Researcher: The surface this nanobody covers is a patch of helices and an adjoining loop on a DUF2200 domain-containing protein.

The target sequence is: MNKATNHNERIRTMTFASVYPHYVAKIEKKGRTKAELHQVITWLTGYDEADILRHIRENSTFETFFAEATLNPNASLITGVICGYRVEEIEDPLTQQVRYLDKLVDELAKGRKMEKILRAS

The starting binder is: QVQLVESGGGLVQAGGSLRLSCAASGFDVSERDMAWFRRAPGKEREFVAAISSFYGLLFYTDSVKGRFTISRDHAKNTVSLQMNSLRPEDTAVYYCATDDDDGDSLYWGQGTRVTVSA

The two are predicted to dock like this:
Amino acid sequence: MNKATNHNERIRTMTFASVYPHYVAKIEKKGRTKAELHQVITWLTGYDEADILRHIRENSTFETFFAEATLNPNASLITGVICGYRVEEIEDPLTQQVRYLDKLVDELAKGRKMEKILRAS
Amino acid sequence: QVQLVESGGGLVQAGGSLRLSCAASGFDVSERDMAWFRRAPGKEREFVAAISSFYGLLFYTDSVKGRFTISRDHAKNTVSLQMNSLRPEDTAVYYCATDDDDGDSLYWGQGTRVTVSA
């Protein structure tokens, strides 16, 4: 069985705007800030604040969101589990990119230090 | 400390239903991804279903879509797996799972046995 096949289909239909309020809610419940969330998004995608807001306003699919991004070259250092699967083992590139973002947001919510979240080589 | 205790397994005829429950302690089920895995005799554990902690999306392996439903009860701090239209190939030990505190690996319960007779 392909480990992420059913996740792939769901992720292709998702938009960044539909997920963004959930990211905010999760990290704010744990005392983190929207500014820290945007710092993580910026690190992963190269997007500044205006880019982030544009993708929300335009209701970009994750496919569009990541196609326009400049993915951080250290994204491949992101490891661990999200939704039952290891992020580093995901084969579908789009699914893996979305799970990279999910993983970084999860680490924010778990109180990990920003310098550990933003992987440095 | 994180603990997961599965219950609700048993013997059921093909076409029947069972509801599995996973009682969680040491964490809030709404704050972590929750999953069900199963291990059939002589096989490795396989993914069955998951519910995302972020946006509540439900994921299912193809063989159970339309028959199984994963859900959470925040008040009881439990995750359930409603299993309908059961088939003999669903016979397995079912495990509840969540990520550890660092998100590096999965914690597992001890499992609950489901046997589906022809």

Modeller: All structures and binding outcomes here are computed, not measured. Numbering runs sequentially along each chain, without an antibody scheme.

Researcher: Does changing binder Asp104 to Glu, in CDR3, make a better binder?

Modeller: No, the two are predicted to be on par. Both hydrogen-bond through their backbone to target Arg86. The longer Glu adds a salt bridge to target Arg112 but approaches target Glu107, so attraction and repulsion may cancel. The start remains the parent sequence, the best design so far, against which each variant is judged.

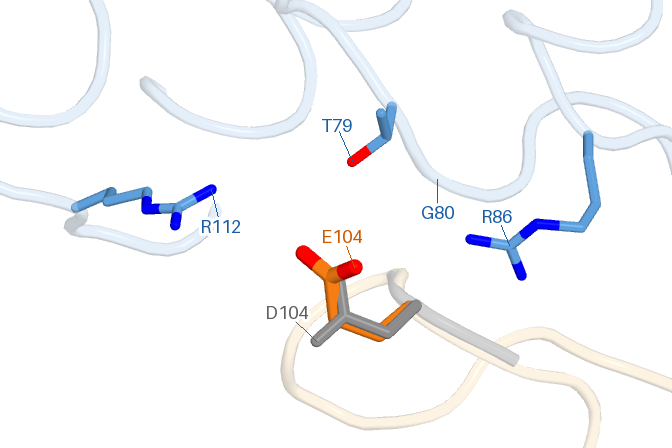
Asp104 to Glu, with the old side chain gray, the new one orange, and target Thr79, Gly80, Arg86 and Arg112 blue. The close-ups each come from a single predicted structure, whose polar contacts are dashed; the text counts only contacts that most of the models share.

Researcher: What is the outcome of Phe54 to Gln, Gly103 to Trp and Asp104 to Glu?

Modeller: A predicted reduction. Phe54, in CDR2, normally nestles against target Tyr23, Lys26, Asp102, Val105 and Asp106, while Gly103 pairs backbones with target Val81. Losing the ring or crowding that pairing could hurt, but the variant cannot be placed reliably.

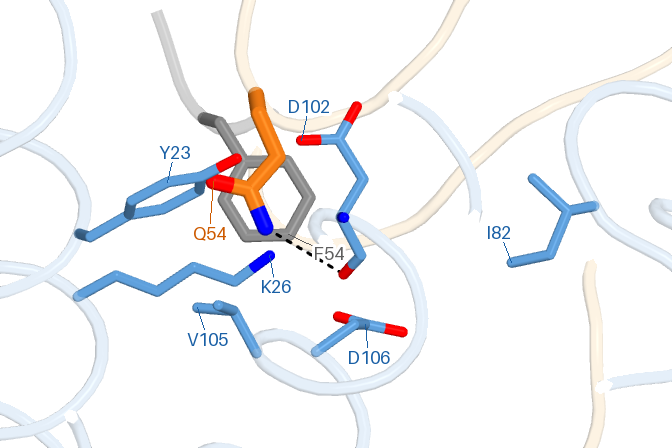
Phe54 to Gln beside target Tyr23, Lys26 and Val105.

Researcher: Asp33 to Trp in CDR1: gain, loss or wash?

Modeller: A large predicted loss. Asp33 rests against target Cys83 and hydrogen-bonds to its backbone. No dependable pose emerges with Trp, which is probably too bulky for that spot.

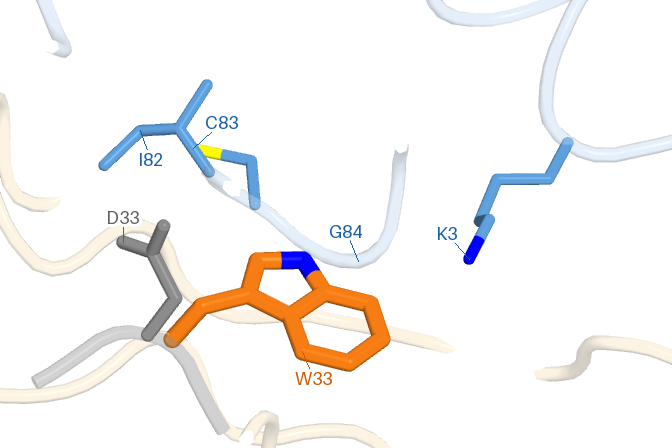
Asp33 to Trp near target Ile82, Cys83 and Gly84.

Researcher: Are Asp33 to Asn, Phe54 to Met and Gly103 to Val tolerated?

Modeller: Yes, with predicted affinity about unchanged. The binder shifts: Asn33 touches target Cys83 without the hydrogen bond, Met54 meets target His22, and Val103 loses glycine's backbone bonds. New packing on target His7, Ile11 and Gly84 may offset the losses. The parent sequence stays.

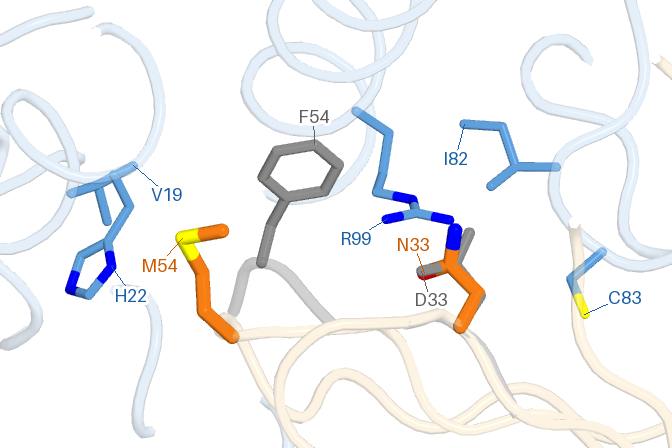
Phe54 to Met and Asp33 to Asn near target His22 and Cys83, with the old binder laid onto the new pose.

Researcher: Do Glu31 to Asp, Phe54 to Ile, Asp99 to Arg and Ser105 to Asp make a better binder?

Modeller: No, a far poorer one is predicted, with no trustworthy pose. Asp99, in CDR3, forms a salt bridge with target Lys110, which Arg might repel, though that edit is not isolated.

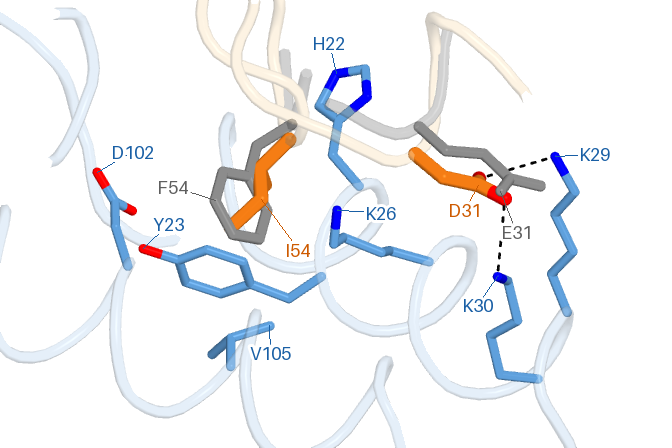
Phe54 to Ile and Glu31 to Asp near target Tyr23, Lys26, Lys29 and Lys30.

Researcher: What comes of Asp99 to Pro alone?

Modeller: A large reduction in predicted binding. The pose is uncertain, but Pro cannot keep the salt bridge to target Lys110 and may also distort CDR3.

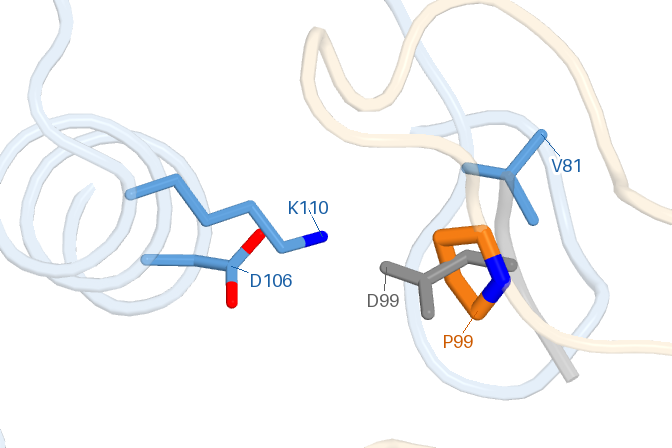
Asp99 to Pro with target Val81, Asp106 and Lys110.

Researcher: Asp28 to Thr, Asp100 to Thr and Leu106 to Gln: gain, loss or wash?

Modeller: A predicted loss. The edited sites explain little: position 28 stays free, 100 still grazes target Lys110, and 106 still meets target Val81. Elsewhere, binder Glu31 loses its salt bridges to target Lys29 and Lys30, which may contribute.

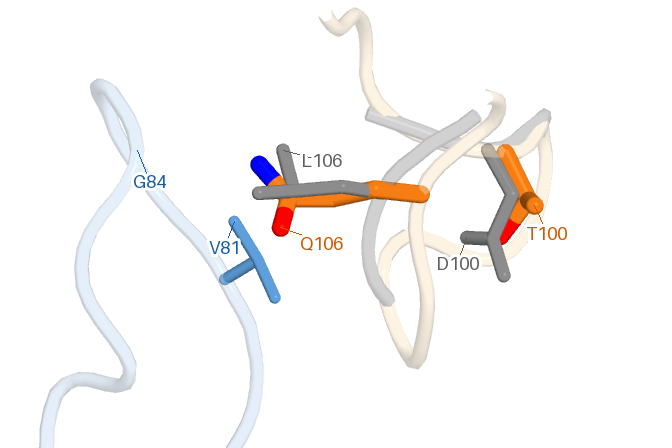
Leu106 to Gln and Asp100 to Thr with target Val81 and Gly84.

Researcher: Is Leu58 to Pro, in CDR2, tolerated?

Modeller: Yes, and predicted affinity even improves. Either residue only brushes target Arg10, but binder Ala50 now reaches target Cys83, and binder Asp62 reaches target Thr5. Proline restricts the backbone, perhaps settling its neighbours favorably. This becomes the parent sequence.

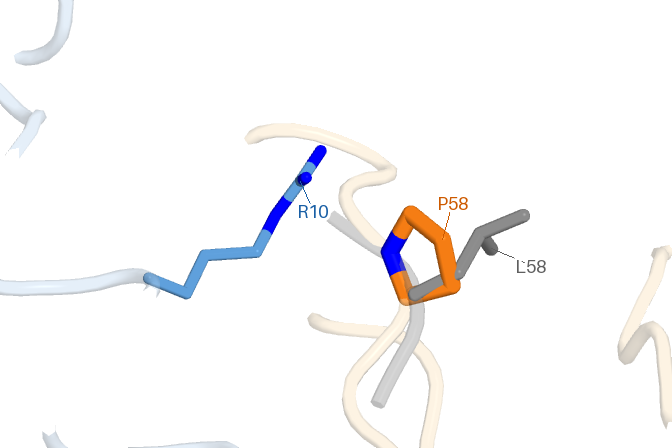
Leu58 to Pro beside target Arg10.

Researcher: Do Tyr55 to Val, Asp100 to Gly and Gly103 to Phe improve on it?

Modeller: No, the modelled binding is poorer. Tyr55 lies against target Met14 and Val19 and hydrogen-bonds to target Asp102, whereas Val scarcely reaches Met14. Gly100 has no stable contact. In the shifted pose, Phe103 meets target Lys110 and Arg112 but loses the backbone pairing with Val81.

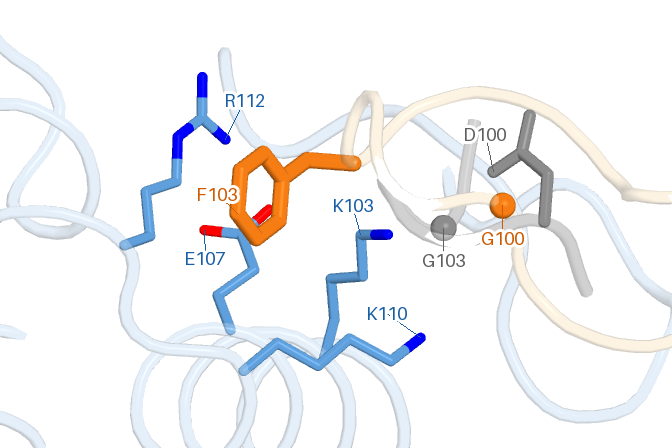
Gly103 to Phe and Asp100 to Gly near target Lys103, Lys110 and Arg112.

Researcher: What happens with Phe54 to Trp, Tyr55 to Leu and Asp99 to Trp?

Modeller: A large predicted reduction, without a reliable pose. Leu lacks the hydroxyl for target Asp102, Trp99 lacks the charge for target Lys110, and Trp54 may overfill its site. Any of these could matter.

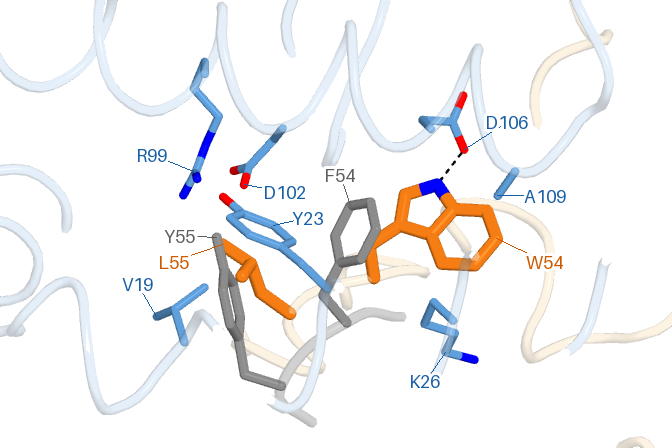
Phe54 to Trp and Tyr55 to Leu near target Val19, Tyr23 and Asp102.

Researcher: Phe54 to Ile, Asp99 to Glu and binder Asp102 to Gly: gain, loss or wash?

Modeller: A large predicted gain. Ile54 keeps most of the ring's packing partners, dropping target Asp106 and trading a backbone bond to target His22 for packing. Glu99 preserves the bridge to target Lys110, Gly102 hardly touches the target, and binder Tyr55 gains packing against target Asp102. These modest changes don't explain the size of the gain. All three edits enter the parent sequence.

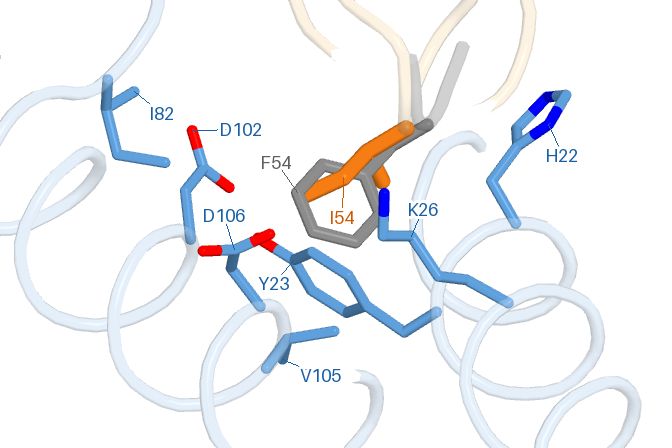
Phe54 to Ile among target His22, Tyr23, Lys26 and Val105.

Researcher: Are Ala50 to Trp, Tyr55 to Ser, Asp104 to Arg and Leu106 to Phe tolerated?

Modeller: No, predicted affinity falls sharply. Trp50 adds bulk at target Cys83, possibly driving the shift that separates binder Asp33 from it. Ser55 still bonds to target Asp102 but loses most of tyrosine's packing. Arg104 lets go of target Arg86, and Phe106 meets target Cys83 instead of Val81.

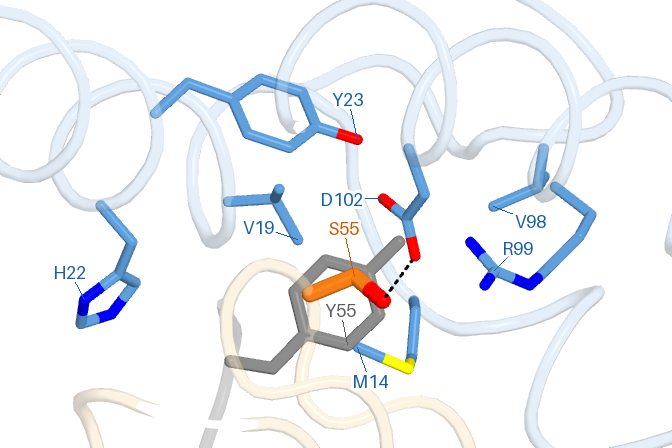
Tyr55 to Ser with target Met14, Val19, Tyr23 and Asp102.

Researcher: Is the binder better with Ala50 to Met, Phe59 to Glu and Gly102 to Tyr?

Modeller: No, it is predicted to be far poorer. Phe59 spans target His7, Arg10 and Cys83, while Glu only hydrogen-bonds to His7. The binder's framework Phe37 and Phe47 also lose target Gly84 and Tyr85. Met50 retains target Cys83 and Tyr102 gains target Lys110 and Arg112, apparently without compensating.

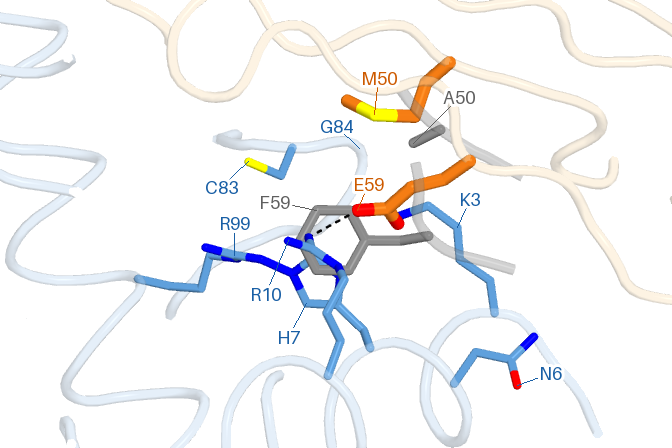
Phe59 to Glu and Ala50 to Met near target His7, Arg10 and Cys83.

Researcher: What is the outcome of Ile54 to Asn, Tyr55 to Phe and Gly103 to Tyr?

Modeller: A large computed reduction, with a shifted pose. Asn54 exchanges much of its packing for hydrogen bonds, which may not repay the cost of shedding water. Phe55 still packs but loses the hydrogen bond to target Asp102, and Tyr103 loses the backbone bonds to target Val81 and Lys103.

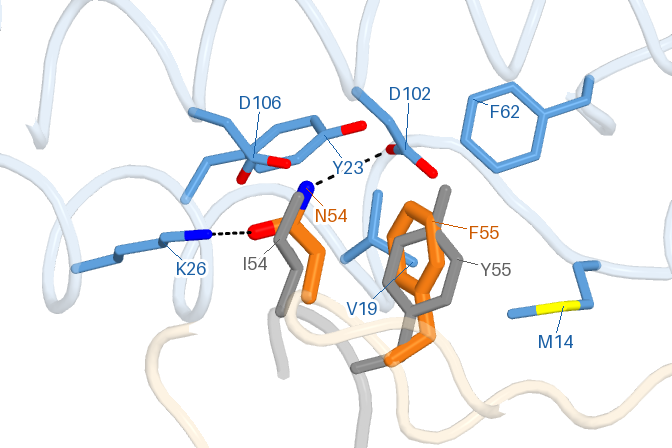
Tyr55 to Phe and Ile54 to Asn near target Met14, Tyr23, Lys26 and Asp102.

Researcher: Glu31 to Asp, Leu57 to Gly, Gly102 to Asp and Asp104 to Glu: gain, loss or wash?

Modeller: A predicted gain, making this the parent sequence. Asp31 keeps the bridges to target Lys29 and Lys30, Gly57 swaps packing on target Arg10 for a backbone hydrogen bond, and binder Asp102 has no lasting contact. Glu104 adds a hydrogen bond to target Thr79 and a salt bridge to Arg86. That edit alone was neutral earlier, so any benefit probably depends on context.

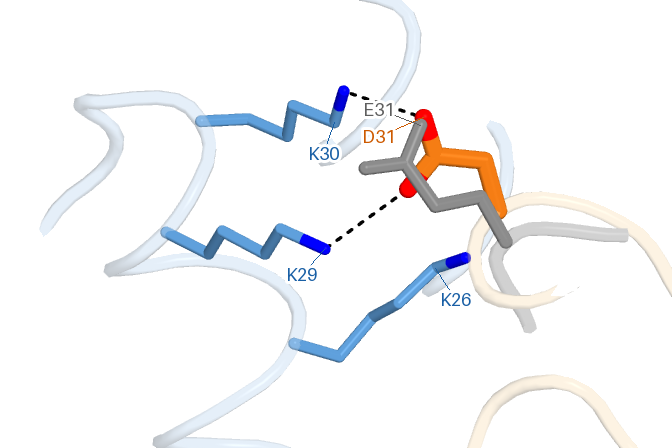
Glu31 to Asp facing target Lys26, Lys29 and Lys30.

Researcher: Are Ile54 to Glu, Phe59 to Ser and Glu104 to Gln tolerated?

Modeller: No, much predicted affinity is lost. Glu54 retains only target Lys26, Ser59 only bonds to target His7, and Gln104 keeps its hydrogen bonds but loses the salt bridge. Stripping away hydrophobic packing is a plausible cause.

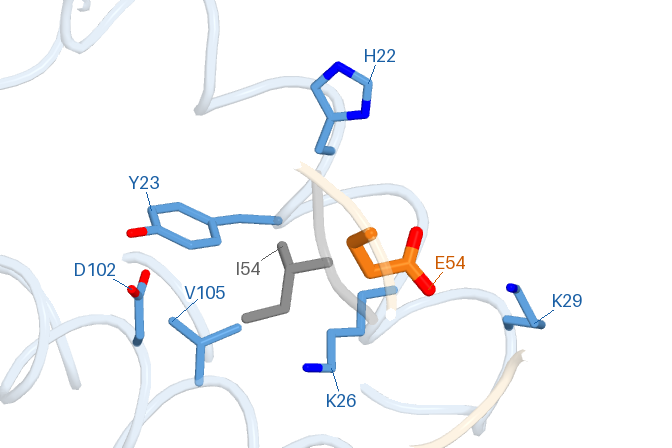
Ile54 to Glu among target Tyr23, Lys26, Asp102 and Val105.

Researcher: Which design is best overall?

Modeller: The one carrying Glu31 to Asp, Phe54 to Ile, Leu57 to Gly, Leu58 to Pro, Asp99 to Glu and Asp104 to Glu. It is predicted to bind far better than the start, with a confidently modelled interface.

Its sequence is: QVQLVESGGGLVQAGGSLRLSCAASGFDVSDRDMAWFRRAPGKEREFVAAISSIYGGPFYTDSVKGRFTISRDHAKNTVSLQMNSLRPEDTAVYYCATEDDDGESLYWGQGTRVTVSA

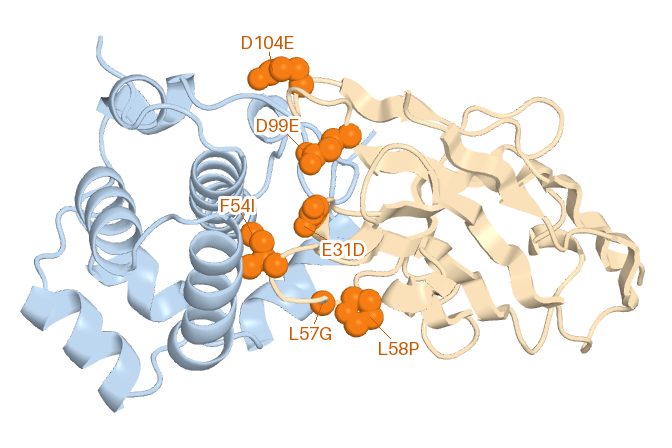
The final complex, with the target pale blue, the binder pale orange, and side chains that differ from the start as orange spheres.

Researcher: What does this target want from a binder?

Modeller: The predictions favor a hydrophobic CDR2 against the helices: Ile54, Tyr55 with its hydroxyl, and Phe59, with Pro58 alongside. Around it they favor acidic residues at binder positions 31, facing target Lys29 and Lys30; 99, facing Lys110; and 104, facing Arg86. Against the target loop they favor the binder's compact Asp33, Ala50 and Gly103, although Asn33 and Val103 are tolerated in one combination.

The clearest things to avoid are Trp at binder position 33 and Pro at 99. Polar replacements at 54 or 59, loss of Tyr55, larger residues at 50 and aromatics at 103 also look unfavorable, but that evidence comes only from combined edits.